The starting design was a nanobody that lay with its CDR3 loop along a strand of the target, the bacterial large ribosomal subunit protein bL21. Nothing was measured: all structures and effects on binding are a model's predictions.

Target: MYAVIETGGKQYRVEPGQVLVVEKLPGEPGEELTFQNLLMVVGDEGEPVVGTPYVPGAKALATVLGQERGKKILVFKYKPKSNYRRRQGHRQSQTRVRIDRIEL

Starting nanobody, numbered sequentially rather than by an antibody scheme: QLQLVESGGGLVQPGGSLRLSCEASGFTFSSLDFGWYRQAPGKQRELVAFIERSGSTYYADSVKGRFTISRDNAKNTVYLQMNSLRPEDTAIYYCATDKPIYSDGSVARRYWGKGTPVTVSS

The predicted pose of the binder on its target:
Amino acid sequence: MYAVIETGGKQYRVEPGQVLVVEKLPGEPGEELTFQNLLMVVGDEGEPVVGTPYVPGAKALATVLGQERGKKILVFKYKPKSNYRRRQGHRQSQTRVRIDRIEL
Amino acid sequence: QLQLVESGGGLVQPGGSLRLSCEASGFTFSSLDFGWYRQAPGKQRELVAFIERSGSTYYADSVKGRFTISRDNAKNTVYLQMNSLRPEDTAIYYCATDKPIYSDGSVARRYWGKGTPVTVSS
Repeated sequence: MYAVIETGGKQYRVEPGQVLVVEKLPGEPGEELTFQNLLMVVGDEGEPVVGTPYVPGAKALATVLGQERGKKILVFKYKPKSNYRRRQGHRQSQTRVRIDRIEL
Repeated sequence: QLQLVESGGGLVQPGGSLRLSCEASGFTFSSLDFGWYRQAPGKQRELVAFIERSGSTYYADSVKGRFTISRDNAKNTVYLQMNSLRPEDTAIYYCATDKPIYSDGSVARRYWGKGTPVTVSS
């Protein structure tokens, strides 16, 4: 069984047991979140259930594993014929979750 | 403080009835959907009954015709009327809701009550 969820403007293929890193969400490790915008659910036995745009009532339950910082986004200015410029890093906050189950 | 508190569990003979209550505090109750779940010893927690904010209801096949979920928005309370109880209904019963984090409803925080034990035994 797997689903396609939509969150933060991005789509993710998820299945039970999978670890996912998403744009920051609130929560301490161990807290439960529910993703409610499921574009599609594919069960073990059957044809996919495709949403229009979301499958009604379907949810992906997840547990927060931790809050972390993402990769640096390198911001870089160059001035020809002038002094060397320092590079600036920026990190976006992210949340690590484990998908526990898909509820229909 | 956001809280779900179940009550009404207990020991009952097969064929008996119980009414469970789930009082929600600190929520905008009328805007939320609620579910009753149960967990028997050694088993995974399963959905028993679900009620939408609209009043629409859904039931697990194992309880259809015997259990009735309802809500009273004035009392911020969800009920589970359990009739014709069987030994296999023995479990801890939990109330739950998903409170949206974002206005588009894409992600919600799952809240659980403490649970109320139900034992069906002769």

The binder's Ser106, Ala108 and Arg110 formed backbone hydrogen bonds with target Gln36, Thr34 and Glu32, respectively. Binder Ile101, Tyr102 and Val107 covered a nonpolar patch made of target Leu25, Pro26 and Phe35. Salt bridges joined binder Asp98, Arg109 and Arg110 to target Lys59, Glu31 and Glu103. Each new design was built on the best so far, the incumbent, and compared with it.

F34Y, in CDR1, left predicted binding essentially unchanged. Neither phenylalanine nor tyrosine made steady contact with the target, so the added hydroxyl apparently had no partner there. The starting design remained the incumbent.

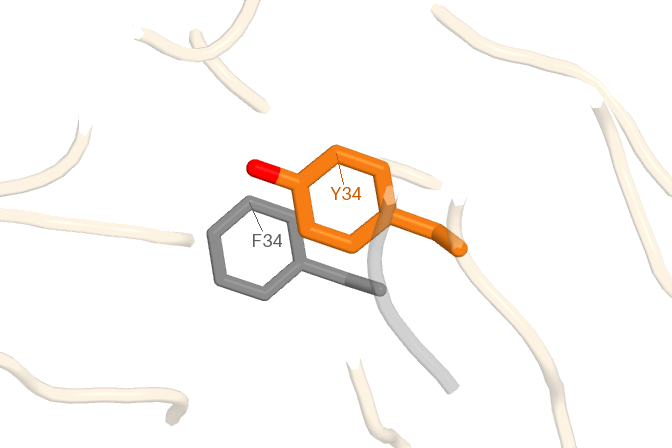
F34Y, with the old side chain gray and the new one orange; target residues, blue in close-ups, are too distant to appear here. Here and below, any dashes link polar atoms that lie close in one sampled model; some don't hold up in repeat predictions, and the text doesn't count them.

Y102N + S106T, both in CDR3, improved predicted binding and became the incumbent. Asn102 still touched target Leu25, while Thr106 kept the backbone bond to target Gln36 and traded contact with Asn37 for a hydrogen bond to Thr7. Elsewhere, binder Asp104 bonded to the backbone of target Gly8, and CDR2 residues Phe50 and Tyr58 met target Gly57 and Pro56, although binder Arg110 let go of target Glu32. The broader footprint may explain the gain, which could not be assigned to either edit alone.

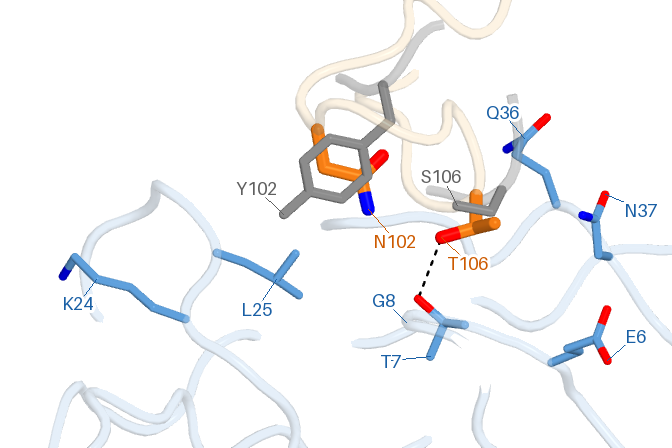
Y102N + S106T beside target Thr7, Leu25, Gln36 and Asn37.

T106M + A108N brought a large predicted loss. Met106 gave up target Thr7 to lie against Gln36, Asn37 and Tyr54, and Asn108 added hydrogen bonds to target Thr34 and Gln36. Binder Phe50 and Tyr58, however, lost their contacts. Longer side chains along the paired strand may have gained local interactions at the expense of the CDR2 fit.

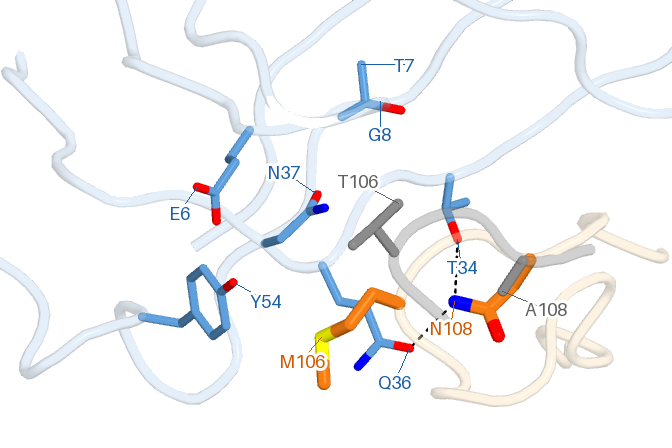
T106M + A108N with target Thr7, Thr34, Gln36, Asn37 and Tyr54.

With T106P + A108G, predicted binding was much weaker. The backbone pairing survived, but Pro106 had no hydroxyl for target Thr7 and Gly108 had no methyl to rest on target Gln36. Binder Asn102 and Asp104 also came away from target Leu25 and Gly8. Proline restricts a backbone and glycine loosens it, so either could have disturbed the loop.

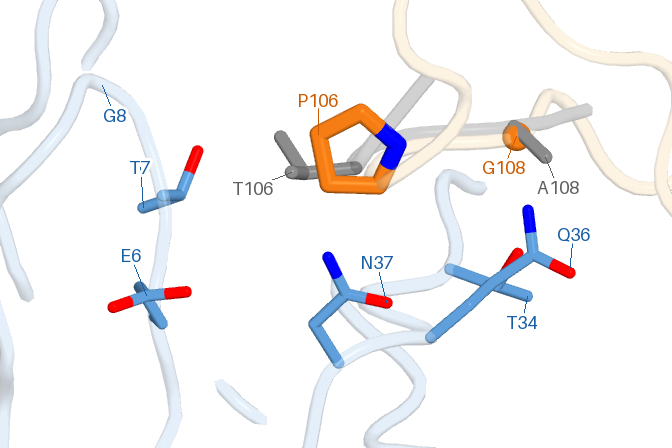
T106P + A108G near target Thr7, Thr34, Gln36 and Asn37.

V107Y was predicted to diminish binding sharply. Val107 had nestled among target Leu25, Leu33 and Phe35. Tyrosine left Leu33, reached target Val22 and hydrogen-bonded to Thr7, while binder Thr106 lost its own bond to that residue and Asn102 and Asp104 lost their contacts. The ring was probably too large to fit without displacing its neighbours.

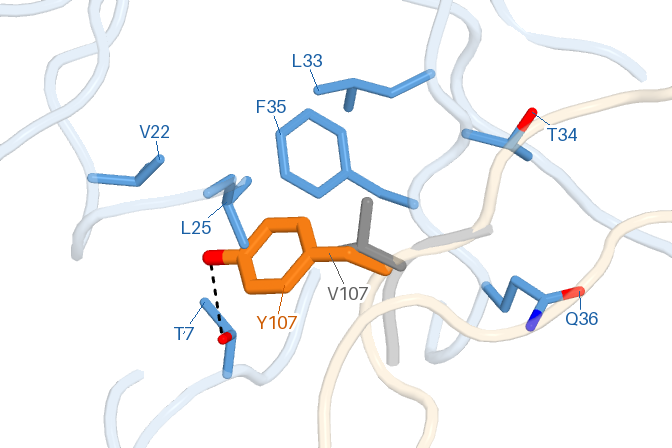
V107Y among target Thr7, Val22, Leu25, Leu33 and Phe35.

A108Q ranked far worse. Like alanine, glutamine paired with the backbone of target Thr34 and touched Gln36. Yet binder Phe50 and Tyr58 separated from target Pro56, Gly57 and Lys59, while framework Tyr37 picked up target Glu103. This single edit suggested that bulk at position 108 was enough to change how the whole nanobody sat.

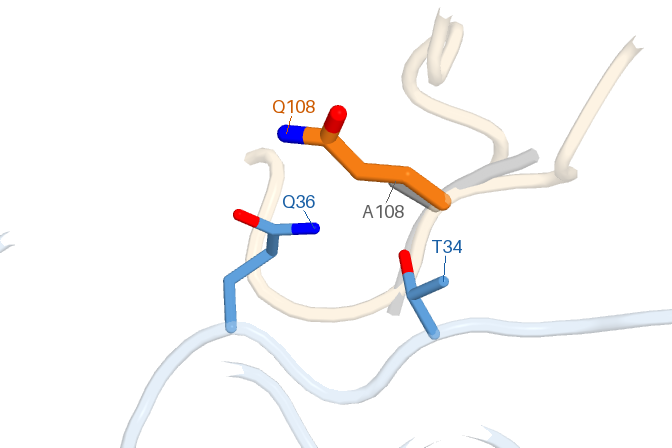
A108Q next to target Thr34 and Gln36.

N102H reduced predicted binding. Histidine leaned on target Leu25 as asparagine had, but the bond from binder Asp104 to target Gly8 disappeared. That bond had also been absent with Tyr102, so a ring here may have suited the shape of the loop less well.

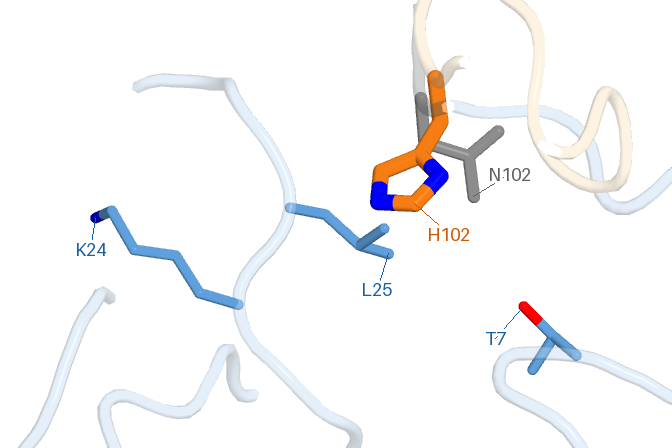
N102H with target Thr7, Lys24 and Leu25.

D104P caused a steep drop in predicted binding. Proline could not replace the aspartate's hydrogen bond to the backbone of target Gly8 and found no steady contact of its own. The pose shifted and the CDR2 contacts of Phe50 and Tyr58 went too, suggesting that a stiffened loop compounded the missing bond.

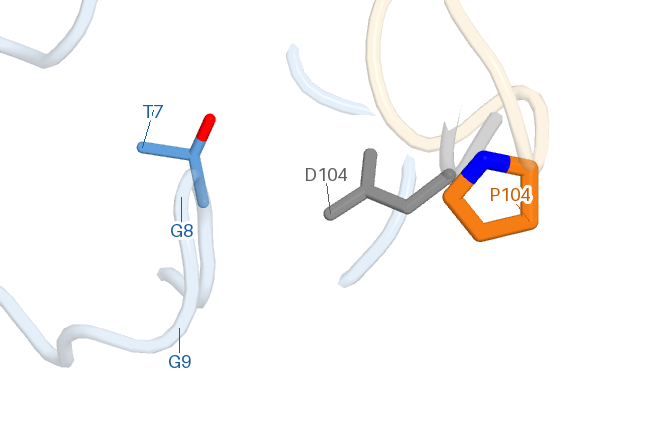
D104P beside target Thr7, Gly8 and Gly9.

Predicted binding was weaker after R109Q. The salt bridge from Arg109 to target Glu31 gave way to a glancing contact with Glu32. With no other contacts changing, loss of the charge pair was the likely cause.

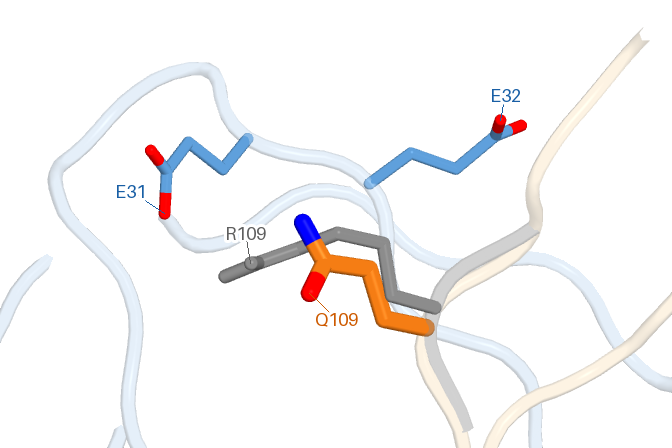
R109Q near target Glu31 and Glu32.

F34Y + T106S produced a predicted gain, and both edits were carried forward. Tyr34 again had no steady target contact. Ser106 kept the hydrogen bonds to target Thr7 and Gln36 and also touched Asn37, while binder Ala108 eased off Gln36. Serine may have supplied the same hydroxyl with less crowding. The earlier neutral result for F34Y pointed toward that explanation, although T106S was not tried alone.

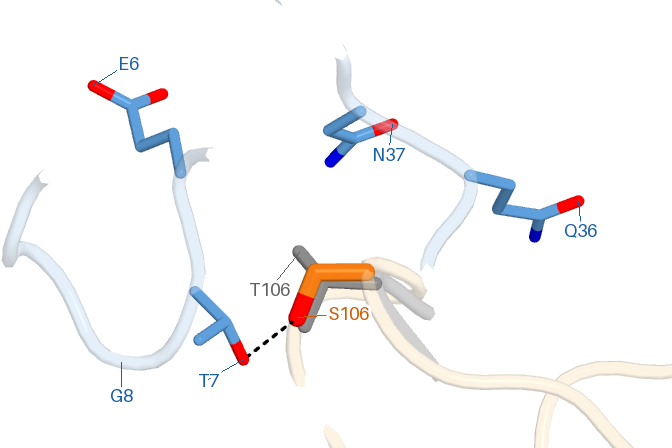
T106S among target Thr7, Gly8, Gln36 and Asn37.

Y58F + D98L ranked worse than this new incumbent. In CDR2, Phe58 did not maintain the contact with target Pro56. In CDR3, Leu98 lay against target Thr34 and Lys59 but could form neither the hydrogen bond nor the salt bridge that aspartate had made with them. Either loss could have outweighed the new contacts, which included binder Ile101 with target Leu33.

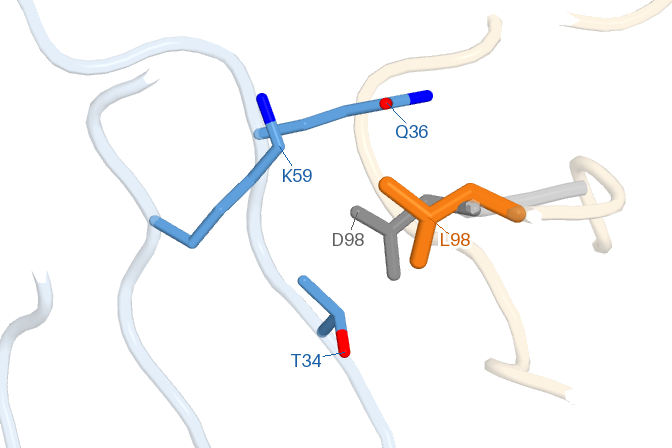
D98L with target Thr34, Gln36 and Lys59.

S106V + A108G greatly reduced predicted binding. Valine still touched target Thr7 but had no hydroxyl to bond with it, and Gly108 retained the backbone pairing with target Thr34. Binder Asn102 and Asp104 lost their contacts, as they had with proline and glycine at these positions. The hydroxyl, the alanine or both probably helped to hold the loop in place.

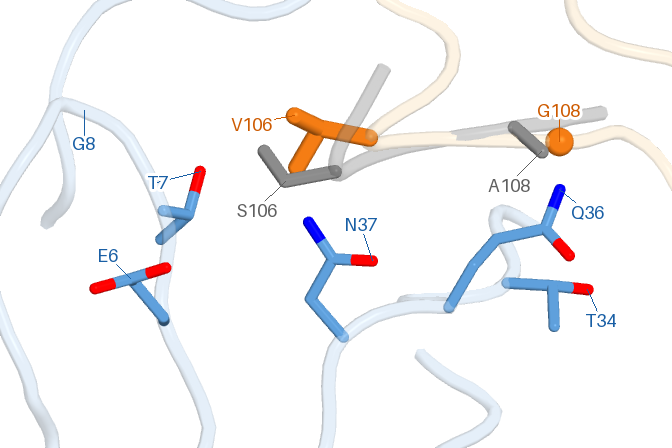
S106V + A108G beside target Thr7, Thr34, Gln36 and Asn37.

E52R + A108S led to a predicted loss. In CDR2, Arg52 settled against target Pro56, which glutamate had only grazed, and Ser108 added a hydrogen bond to target Gln36. In exchange, binder Phe50 left target Gly57, binder Tyr58 left Pro56, and binder Asp98 lost its hydrogen bond to target Thr34. The new interactions seemed to have displaced more useful ones.

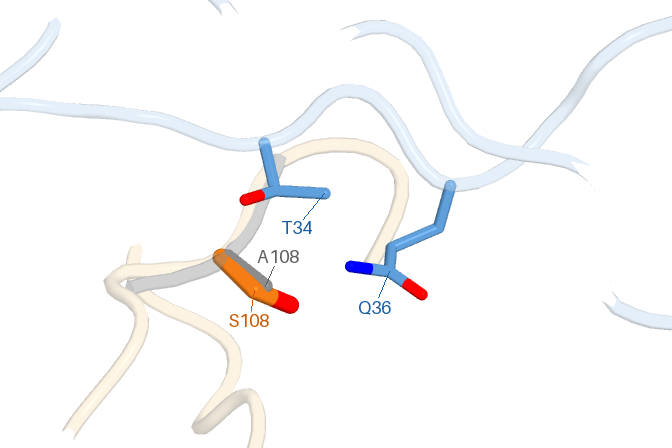
A108S next to target Thr34 and Gln36.

For N102E + A108G, predicted binding was far weaker. Glu102 only brushed target Leu25, a nonpolar neighbour with little to offer a charge. Gly108 stayed paired with target Thr34, but binder Asp104 and Ser106 lost touch with target Gly8 and Asn37, respectively. Every design with Gly108 had now lost the Gly8 bond, though always in the company of another edit.

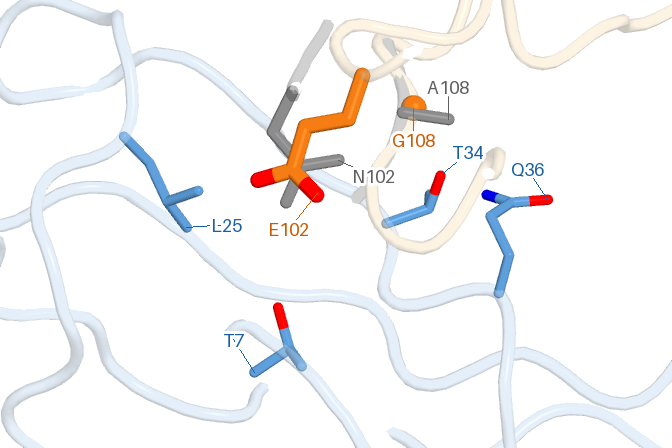
N102E + A108G with target Thr7, Leu25, Thr34 and Gln36.

D98E + A108I ranked far below the incumbent. Glu98 preserved the salt bridge to target Lys59 but not the hydrogen bond to Thr34. Ile108 pressed against target Thr34 and Gln36, and binder Phe50 and Tyr58 lost their contacts. This echoed asparagine and glutamine at 108, although the longer acid at 98 may have contributed.

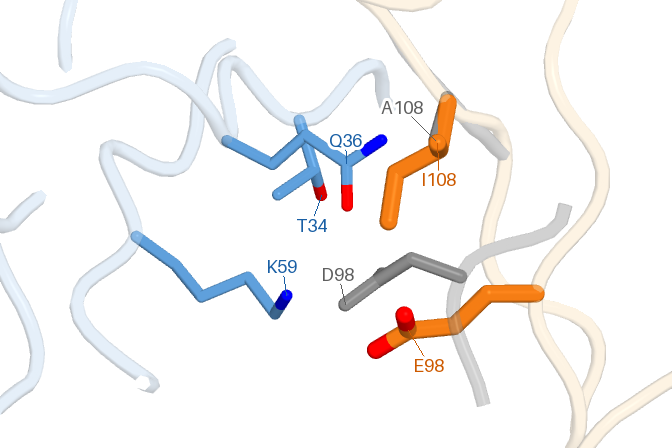
D98E + A108I near target Thr34, Gln36 and Lys59.

D104N + R110D was predicted to diminish binding severely. The model could not place this design reliably, so there were no new contacts to interpret. Asp104 had bonded to target Gly8, and Arg110 had paired with target Glu103. An aspartate facing that glutamate would be expected to repel it, but the effects of the edits could not be separated.

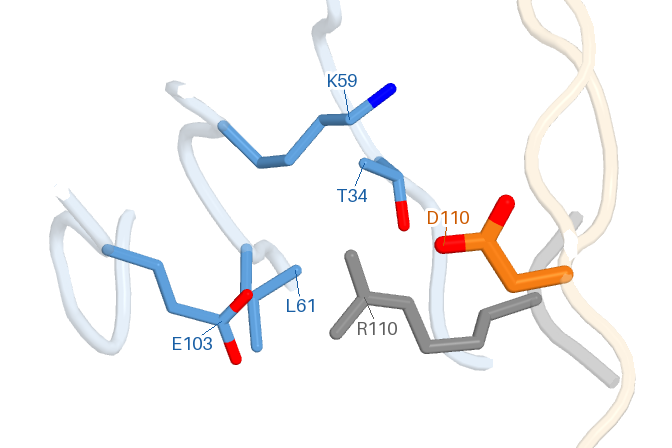
R110D, overlaid on the incumbent's pose, with target Thr34, Lys59, Leu61 and Glu103.

I101V + S106V gave a large predicted loss, and its position on the target was also uncertain. Ile101 had rested on target Pro26, and Ser106 had hydrogen-bonded to target Thr7. Shortening one side chain and removing the other's hydroxyl might have loosened the loop, but no dependable structure was available to support this.

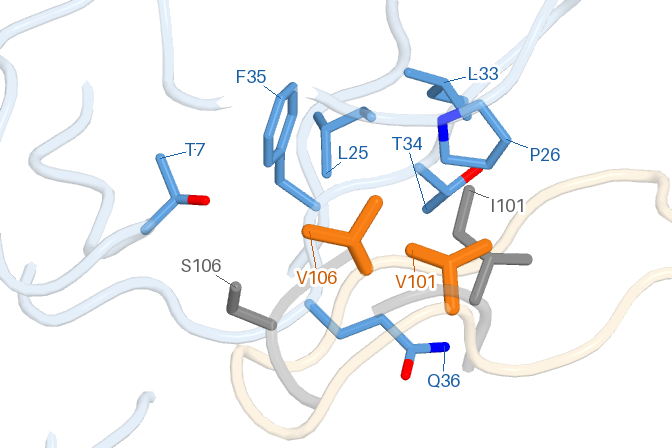
I101V + S106V with target Thr7, Leu25, Pro26 and Gln36.

Y58V was predicted to boost binding and became the incumbent. Valine sat against target Pro56 as tyrosine had, and the other contacts were unchanged. A compact aliphatic side chain may fit the proline ring more comfortably, but the contacts alone did not explain the gain.

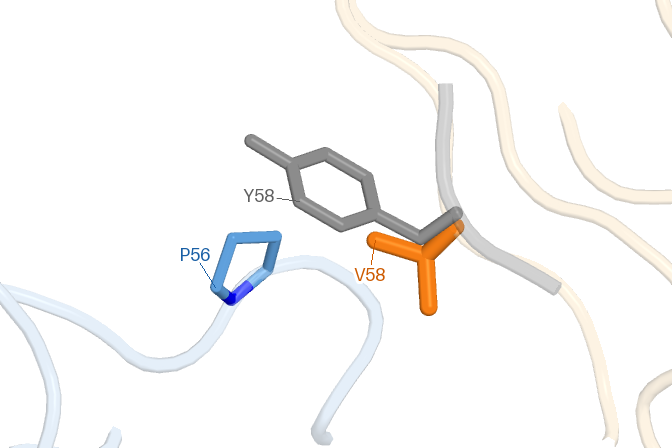
Y58V beside target Pro56.

D104L weakened predicted binding. Leucine's side chain could not hydrogen-bond to target Gly8 and found no lasting partner, and binder Asn102 slipped off target Leu25. Together with the proline result, this suggested that the aspartate helped to tether this stretch of CDR3.

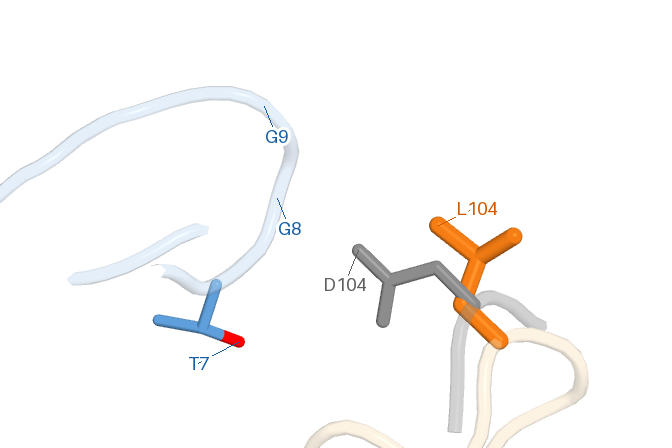
D104L near target Thr7, Gly8 and Gly9.

The best design overall carried F34Y + Y58V + Y102N, with position 106 returned to its original serine. It ranked far better than the start, and its interface was predicted with confidence.

Final nanobody: QLQLVESGGGLVQPGGSLRLSCEASGFTFSSLDYGWYRQAPGKQRELVAFIERSGSTVYADSVKGRFTISRDNAKNTVYLQMNSLRPEDTAIYYCATDKPINSDGSVARRYWGKGTPVTVSS

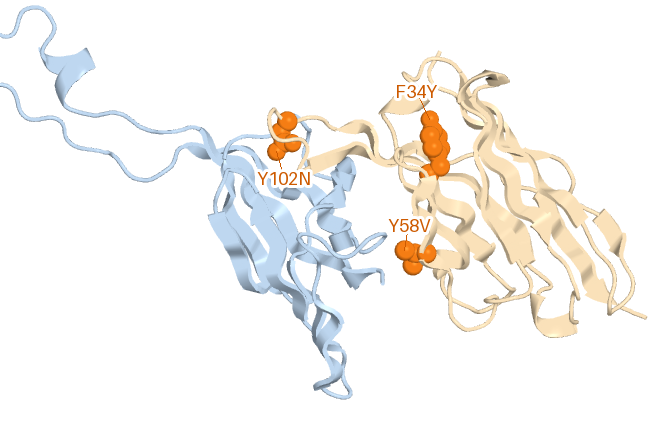
The final complex, with the target pale blue, the binder pale orange and the side chains that differ from the start as orange spheres.

The predictions favored a binder whose CDR3 paired backbone to backbone with target Thr34 and Gln36, using small side chains. At binder position 106 that meant a hydroxyl for target Thr7, with serine in the best design. At 108 it meant alanine: every design that replaced it ranked lower, though only glutamine was tried alone. Binder Val107 suited the patch of target Leu25, Leu33 and Phe35, with binder Ile101 on target Pro26. Asparagine was preferred to histidine at binder position 102, and Asp104 supplied a short polar link to the backbone of target Gly8.

Around this core, the predictions favored complementary charges, with binder Asp98, Arg109 and Arg110 facing target Lys59, Glu31 and Glu103. They also favored nonpolar CDR2 contacts, from Phe50 to target Gly57 and Lys59 and from Val58 to target Pro56. The changes to avoid in the binder were added bulk at 106 to 108, nonpolar residues at 104, removal or reversal of the paired charges and, less certainly, glycine at 108. Designs that gained a local hydrogen bond while giving up the CDR2 contacts or the link to target Gly8 consistently had weaker predicted binding.